The binder covered a patch of strands and adjoining loops on the T-cell surface antigen CD2-like protein from Ovalentaria, a surface where charged side chains surround exposed phenylalanines. The binder was an 85-residue miniprotein that laid two helices across this patch.

Target sequence: MEAVLGLMIVLLGVAQGVETYCDGRQDGAQCYGALGGTVDIQLMDSTSEISRYHLLKDSLKILDVKHNKSFHDTTENKFLFFPSNGTFRISSLNRNEHGNYTLQTFDSDGRKSDEWTFKLIFQAPVSSVLLVSECLSQGEMRVSCSSQGGDSPQYSWSLDGRTLTDAELLSGNNKSNNIILKQHVSGHLVCSVRNHVNSVSKEQRICTCVSDTPLGKESIL

Starting binder sequence: SEDEEILRRLSAIQEELLRRYRAVSRVEQAAFEYFDRKEAEEGITPELRRERRYVNEQLDAIIDVLFEKVDIVDAMKEEVRRRLQ

Co-folded model of the target and the binder:
């Protein structure tokens, strides 16, 4: 019991938030992070000679770095700074941290020497996928793939480990959440749902449907 | 417990250090604005550059002390937290 409980605690700890990387050195960069997860933002090269810089969120200074020392809010390890590689970590991401960030660098006289902006965009991860199939009267199969949770989901399909092609489809395409498979299509069908922060898949083995007459054909729109 | 009281006292010290940093940061911002204005009006002369460097170095020294004190308090808090686990 104690060994099993210990393993469960370790597994839960390992499954804790999603980490992402953001190259904040690129003016105009757009970086994505998972709500509830962690983002590591690289602000400066590890070899940089720049001794002073500020990070601002909506005109509020949230980080001040000077000669590899930093000032930021250290409450509950929400924010961490790693001077060896110029990286700022934000944990437990929420929607308040979404938006534009500005880096300002300063020379030895205290004069601003450079300034650029990047954007952080946070998305709820896709939590699960629901895959539902139904045989139609002409032996076709309607397959519906829906995401459970997640911002801005995108869909893709594979059959037996290869990308599903239009030759196998009566309706939809490889990016549609609803497709109709032609008669005689069978195998391991996988729907993958993704956004910028994660991807979740669901698999279903499909078999050939039996045709039933005299029902009309489905119109392709 | 004694360790929980120590954490509360260390947090109060850190809050005071943060207040002092913010006050110095406001002075620093005022100095940036003053010198930016003077340089726009007069150009970057050797005298103005020297004055700006001097003020910046004095503010840097104060800020360095505050950064060092915050780092010390953070390290002390982490040590006490480790004992409470």
């Amino acid at each position: 019991m104690e060994a099993v409980l210990g393993l469960m605690i370790v597994l839960l700890g390992v499954a804790q938030g999603v980490e992402t990387y953001c190259d904040g050195r690129q003016d105009g960069a757009q970086c994505y992070g998972a709500l509830g997860g962690t983002v590591d933002i690289q602000l400066m090269d590890s070899t940089s000679e720049i001794s002073r810089y500020h990070l601002l969120k909506d005109s509020l200074k949230i980080l001040d770095v000077k000669h590899n020392k930093s000032f930021h809010d250290t409450t509950e390890n929400k924010f961490l700074f790693f001077p060896s590689n110029g990286t700022f970590r934000i944990s437990s991401l929420n929607r308040n941290e979404h938006g534009n960030y500005t880096l300002q660098t300063f020379d030895s006289d205290g004069r601003k020497s450079d300034e650029w902006t990047f954007k952080l965009i946070f998305q709820a991860p896709v939590s699960s996928v629901l895959l539902v199939s139904e045989c139609l009267s002409q032996g076709e199969m309607r397959v519906s793939c829906s995401s459970q949770g997640g911002d801005s989901p995108q869909y893709s399909w594979s059959l037996d480990g290869r990308t599903l092609t239009d030759a196998e489809l009566l309706s939809g395409n490889n990016k549609s959440n609803n497709i109709i498979l032609k008669q005689h299509v069978s195998g391991h069908l996988v729907c993958s749902v993704r956004n910028h922060v994660n991807s979740v898949s669901k698999e279903q083995r499909i078999c050939t449907c039996v045709s039933d007459t005299p029902l009309g054909k489905e119109s392709i729109l | 417990s004694e360790d929980e009281e120590i954490l509360r006292r260390l947090s109060a010290i850190q809050e005071e250090l943060l207040r002092r940093y913010r006050a110095v940061s406001r002075v620093e911002q005022a100095a940036f604005e003053y010198f930016d204005r003077k340089e726009a009006e007069e150009g970057i002369t050797p005298e103005l550059r020297r004055e700006r460097r001097y003020v910046n170095e004095q503010l840097d020294a104060i800020i360095d002390v505050l950064f060092e004190k915050v780092d010390i308090v953070d390290a002390m808090k982490e040590e006490v937290r480790r004992r409470l686990q």

All structures and outcomes here were computed, and none was measured by experiment. Each trial modified the best design so far, called the reference, beginning with the starting binder. Residues belong to the binder unless identified as the target's.

## Trial 1: Y21F, R52K, N56H

On helix 1, Y21 hydrogen-bonded to target K61 and D64 and lay against target F71. On helix 2, R52 and N56 hydrogen-bonded to the backbone of target D109 and S108, respectively. In the Y21F, R52K, N56H variant, the binder's predicted hold on the target was far weaker, and the reference stood. No reliable pose emerged. Removing the tyrosine hydroxyl and disturbing the backbone bonds could both have contributed.

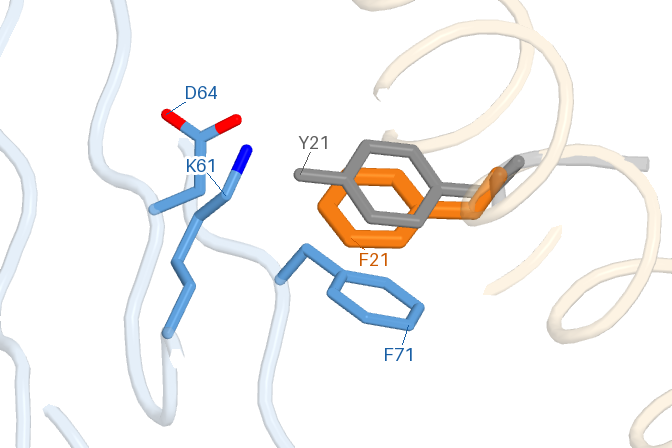
Y21F laid onto the reference pose, with the old side chain gray, the new one orange, and target K61, D64 and F71 blue. These views use one predicted model apiece and draw its polar contacts as dashes; a bond that most other predictions lack is treated as absent in the text.

## Trial 2: F32I

F32, on helix 1, rested against G110 in a target loop. The computed call for F32I was that binding was about flat, so the substitution was not kept. Isoleucine met target F106 instead, while N56 picked up target G110, suggesting an even exchange of packing.

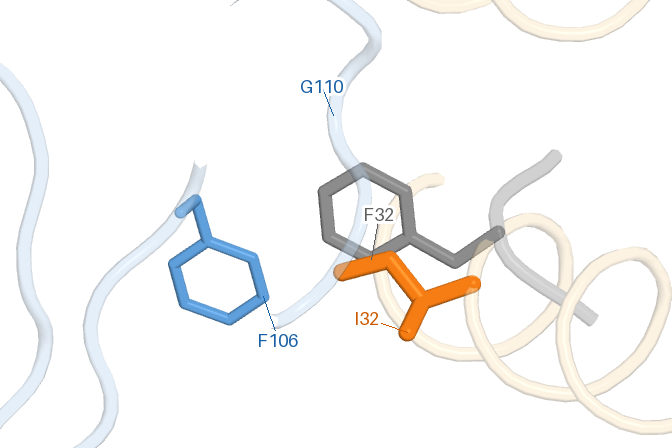
F32I beside target F106 and G110.

## Trial 3: L18F, E28Q, R49E

On helix 1, L18 leaned on target F71 and E28 formed a salt bridge with target R52. On helix 2, R49 paired with target D109. The binder was modified through L18F, E28Q and R49E, and its predicted affinity fell. The variant could not be placed with confidence and was dropped. Neutralizing one charge and reversing another probably cost salt bridges, though the bulkier ring may also have mattered.

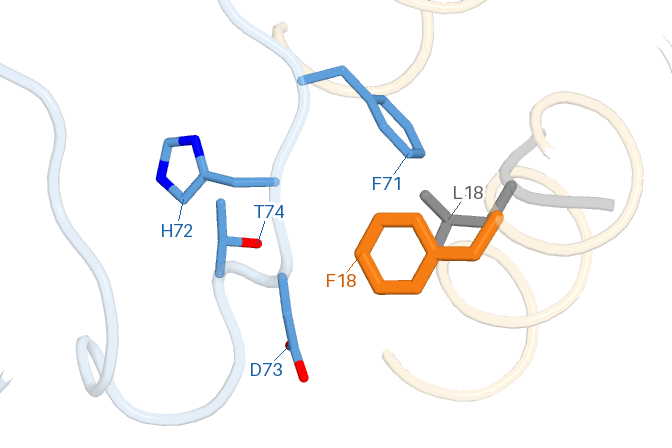
L18F beside target F71, H72, D73 and T74.

## Trial 4: Q14S, E39M, E68Q

On helix 1, Q14 hydrogen-bonded to target T74 and E39 paired with target R111, while E68 on helix 2 only grazed target K69. In the Q14S, E39M, E68Q variant, the modelled hold was far weaker, and the reference stayed. The pose was uncertain. Methionine cannot form a salt bridge, which was one plausible cause among the three substitutions.

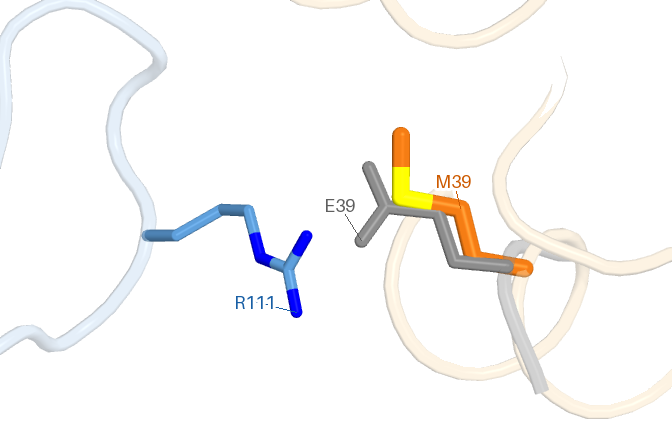
E39M beside target R111.

## Trial 5: E39Q

Here E39, the partner of target R111, was changed alone. The call for E39Q was that predicted binding was down, so glutamate stayed. There was no dependable pose to inspect, but glutamine keeps roughly the shape of glutamate, so the missing negative charge was the likely cause.

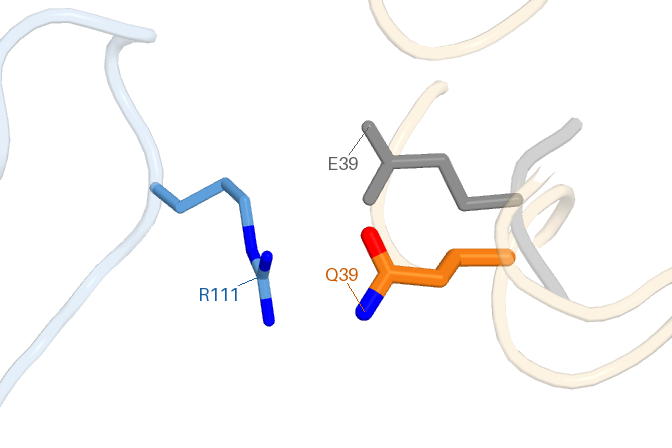
E39Q beside target R111.

## Trial 6: D74R

D74, on helix 2, had no consistent contact with the target. Modified through D74R, the binder rose in predicted affinity and became the reference. The arginine only brushed target S70, F71 and H72, but R22 gained a salt bridge to target D73, and binder D64 settled against target K66. The benefit may therefore have been largely indirect.

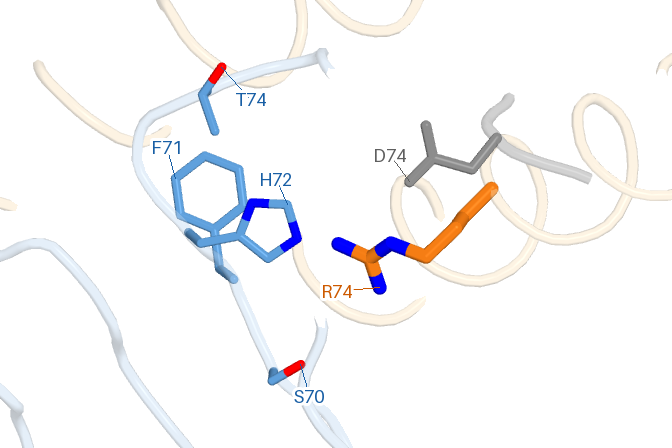
D74R beside target S70, F71, H72 and T74.

## Trial 7: E39D, D60P, R81E

E39 paired with target R111. On helix 2, D60 formed salt bridges with target R52 and K66, and R81 hydrogen-bonded to target N77. In the E39D, D60P, R81E variant, the computed hold was far weaker, and nothing was kept. No trustworthy pose resulted. Proline removed a charge and probably distorted the helix, although its effect could not be separated from the others.

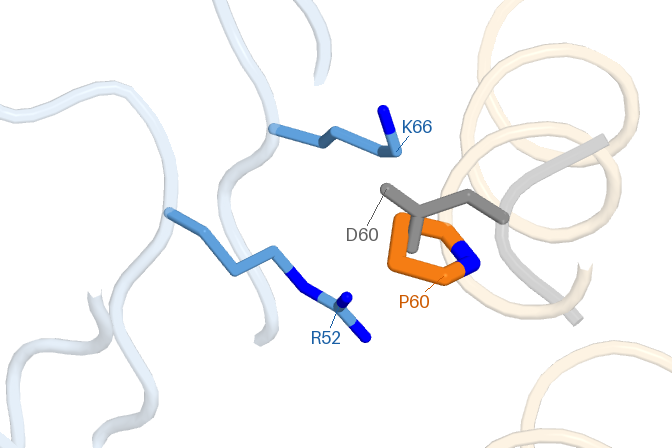
D60P laid onto the reference pose, with target R52 and K66.

## Trial 8: F67S

F67, on helix 2, nestled among target D64, K66, K69, S70 and F71. For F67S, the computed call was that binding was down, and phenylalanine stayed. Serine touched only target K69, and Y21 lost its hydrogen bonds to target K61 and D64. Serine seemed too short to fill the site, and new helix 1 packing against target L60 and K61 did not make up the loss.

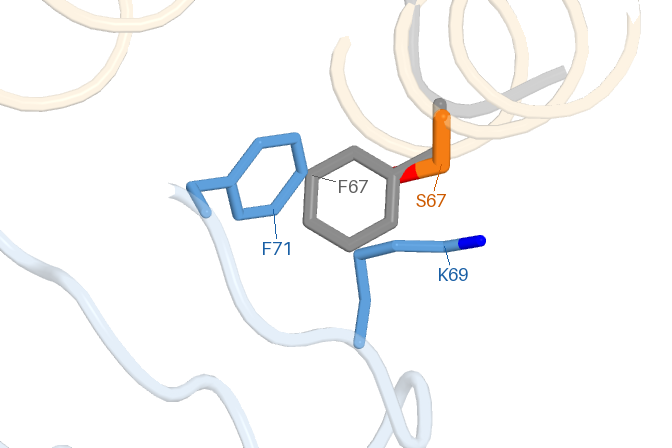
F67S with the old binder laid onto the new pose, beside target K69 and F71.

## Trial 9: Q14E, F67Y, D71E

In the reference, Q14 touched target T75, F67 sat between target D64 and F71, and D71 on helix 2 skimmed target K69. With the binder modified through Q14E, F67Y and D71E, predicted affinity fell sharply, and the set was discarded. E14 hydrogen-bonded to target T74, and E71 found no lasting partner. Y67 bonded to the backbone of target S70 but left target D64 and K66. Elsewhere, Y21, R22 and N56 lost their bonds to target K61, D73 and S108, respectively, which suggested a shift across the interface.

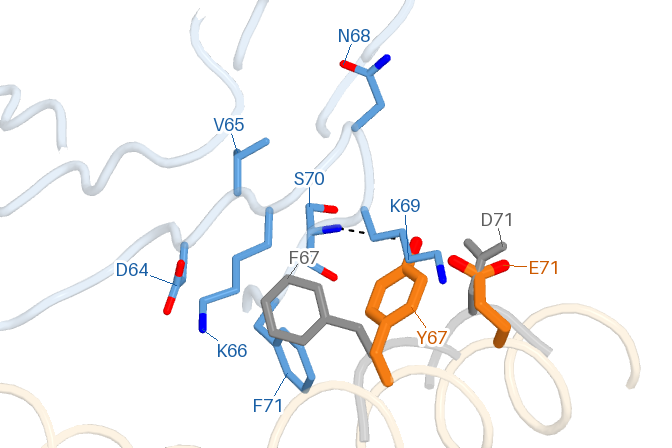
F67Y and D71E near target D64, K66, K69, S70 and F71.

## Trial 10: F32R

F32 now lay against both target F106 and G110. In the F32R variant, the predicted hold was stronger, and this became the reference. Arginine kept the contact with target F106 and hydrogen-bonded to the backbone of target G110. Binder R52 gave up its own bond there and leaned on target D109. Arginine probably suited the site by combining a long packing surface with a hydrogen-bonding tip.

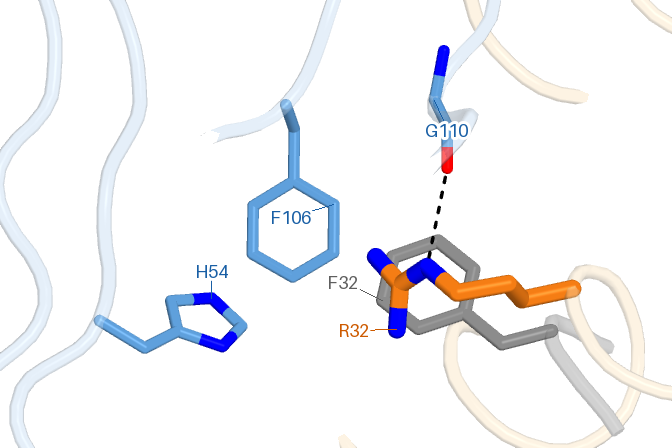
F32R beside target H54, F106 and G110.

## Trial 11: I6L, D60I, F67Q

I6, early in helix 1, made no regular target contact. D60 paired with target R52 and K66, and F67 lay against the stretch from target D64 to F71. The call for I6L, D60I and F67Q was that predicted binding was up, and all three entered the reference.

L6 stayed out of the interface, and I60 rested on target K66 without the salt bridges. Q67 hydrogen-bonded to target D64 and K66 while still touching target F71, and R74 gained a bond to the backbone of target H72. An amide may suit those charged neighbours better than a ring does, but no substitution here was tested alone.

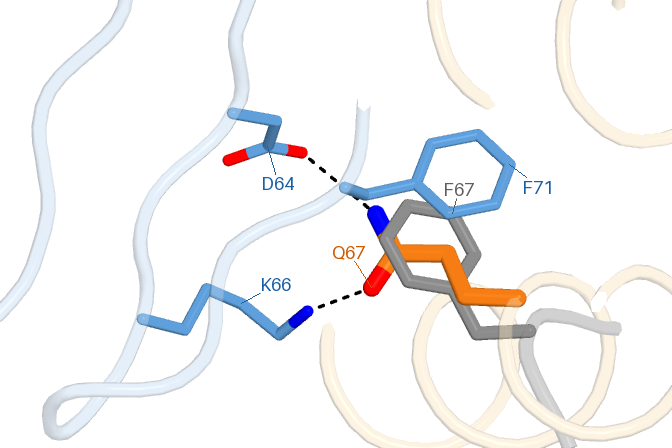
F67Q with the old binder laid onto the new pose, beside target D64, K66 and F71.

## Trial 12: D71W

D71 made only glancing contact with target K69 and F71. When the binder was modified through D71W, its computed affinity held about steady, and the reference was retained. Tryptophan lay against target F71 and H72, and the contacts did not explain why this added packing brought no gain.

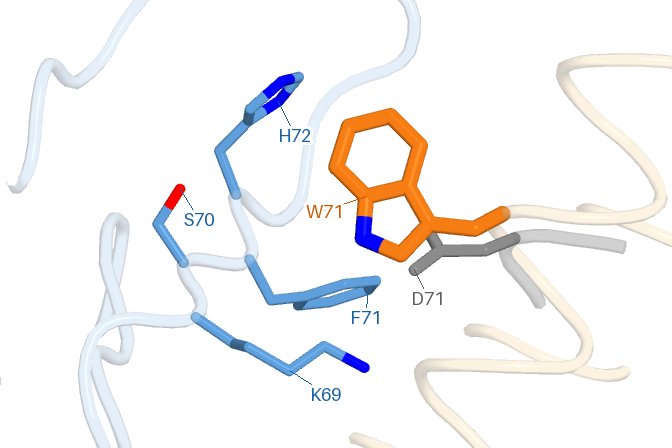
D71W beside target K69, S70, F71 and H72.

## Trial 13: R53S

R53, on helix 2, formed a salt bridge with target D109. In the R53S variant, the predicted hold was essentially unchanged, and arginine stayed. Serine scarcely reached target D109. The bridge may have been dispensable because R49, R52 and N56 also engaged that residue.

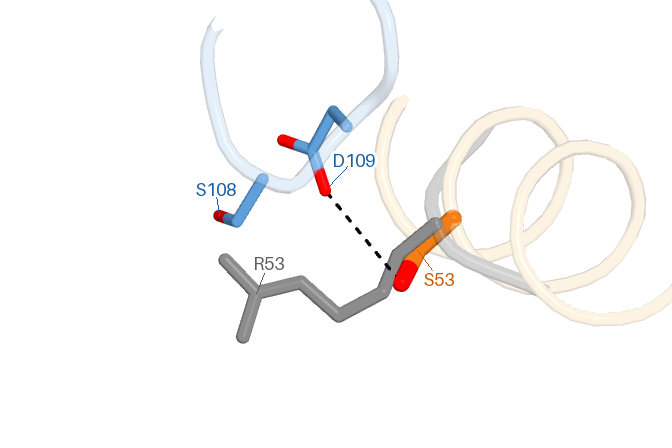
R53S beside target S108 and D109.

## Trial 14: R52Y

Binder R52 hydrogen-bonded to the backbone of target D109 and lay against target R111 despite their like charges. The computed call for R52Y was that binding was far down, so it was rejected. Tyrosine kept contact with target R111 but bonded to the backbone of target G110 instead. N56 lost its bond to target S108, and R49 came near the positive target R111. The ring apparently upset the fit along this loop.

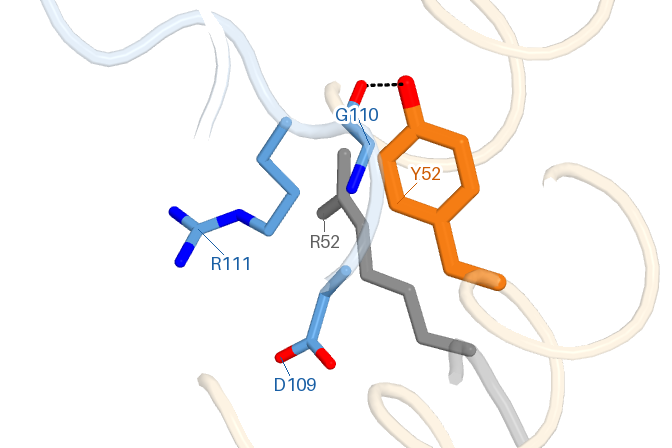
R52Y beside target D109, G110 and R111.

## Trial 15: R32K

R32 touched target F106 and bonded to the backbone of target G110. The binder was modified through R32K, and its predicted affinity fell steeply, leaving the reference in place. Lysine held no stable target contact. Some contacts formed elsewhere, but Q67 lost its bond to target D64, as did R74 to target H72. Positive charge alone seemed insufficient without arginine's reach and broad hydrogen-bonding tip.

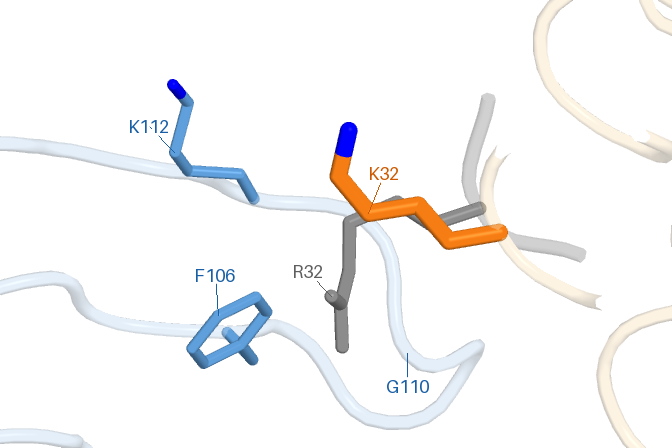
R32K beside target F106, G110 and K112.

## Trial 16: E28D, R32A, R53Q

E28 paired with target R52, R32 engaged target F106 and G110, and R53 paired with target D109. In the E28D, R32A, R53Q variant, the modelled hold was far weaker, and none was carried forward. The pose was unresolved. Earlier single substitutions pointed more to the loss of R32 than of R53, and the shorter acid at 28 may have added to the cost.

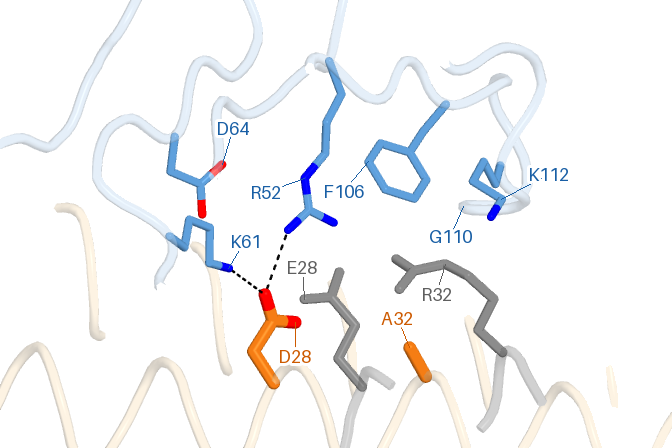
E28D and R32A near target R52, K61, D64, F106, G110 and K112.

## Trial 17: Y21R, S25T, R52V

Y21 hydrogen-bonded to target K61 and D64, its helix 1 neighbour S25 to target K61, and R52 to the backbone of target D109. The call for Y21R, S25T and R52V was that predicted binding was far down, and the reference stood. No convincing pose was found. Arginine might have been repelled by target K61, and valine offers no side-chain hydrogen bond, but neither effect was isolated.

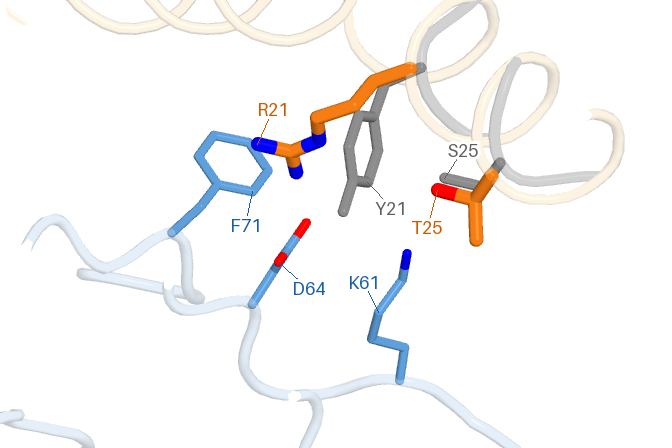
Y21R and S25T laid onto the reference pose, with target K61, D64 and F71.

## The best design

The best design came from trial 11 and carried I6L, F32R, D60I, F67Q and D74R. Its predicted binding was far stronger than that of the start, and its interface was modelled with confidence.

Final binder sequence: SEDEELLRRLSAIQEELLRRYRAVSRVEQAAREYFDRKEAEEGITPELRRERRYVNEQLIAIIDVLQEKVDIVRAMKEEVRRRLQ

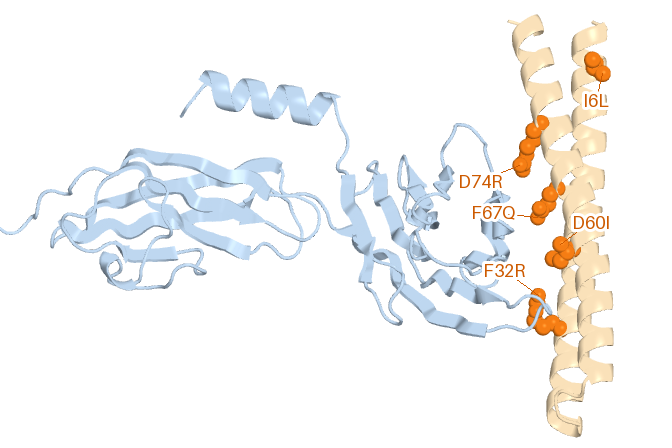
The whole final complex, with the target pale blue, the binder pale orange, and side chains that differ from the start as orange spheres.

## What this target wants

Along the target loop from S108 to R111, the predictions favored arginines at binder positions 32 and 52, each bonding to the backbone, and glutamate at 39 opposite target R111. R49 and N56 also engaged this loop, though neither was changed alone.

Over the strands, the favored design set Y21 and S25 against target K61, E28 against target R52, and I60 and D64 against target K66. Its Q67, introduced together with L6 and I60, bonded to target D64 and K66 and joined L18, Y21 and V70 around target F71. Nearby, arginine was preferred to aspartate at 74. Positions 53 and 71 tolerated serine and tryptophan, respectively.

The predictions argued against lysine at 32, tyrosine at 52, glutamine at 39 and serine at 67. Less directly, the combined substitutions cautioned against proline within helix 2 and against replacing Y21 or E28.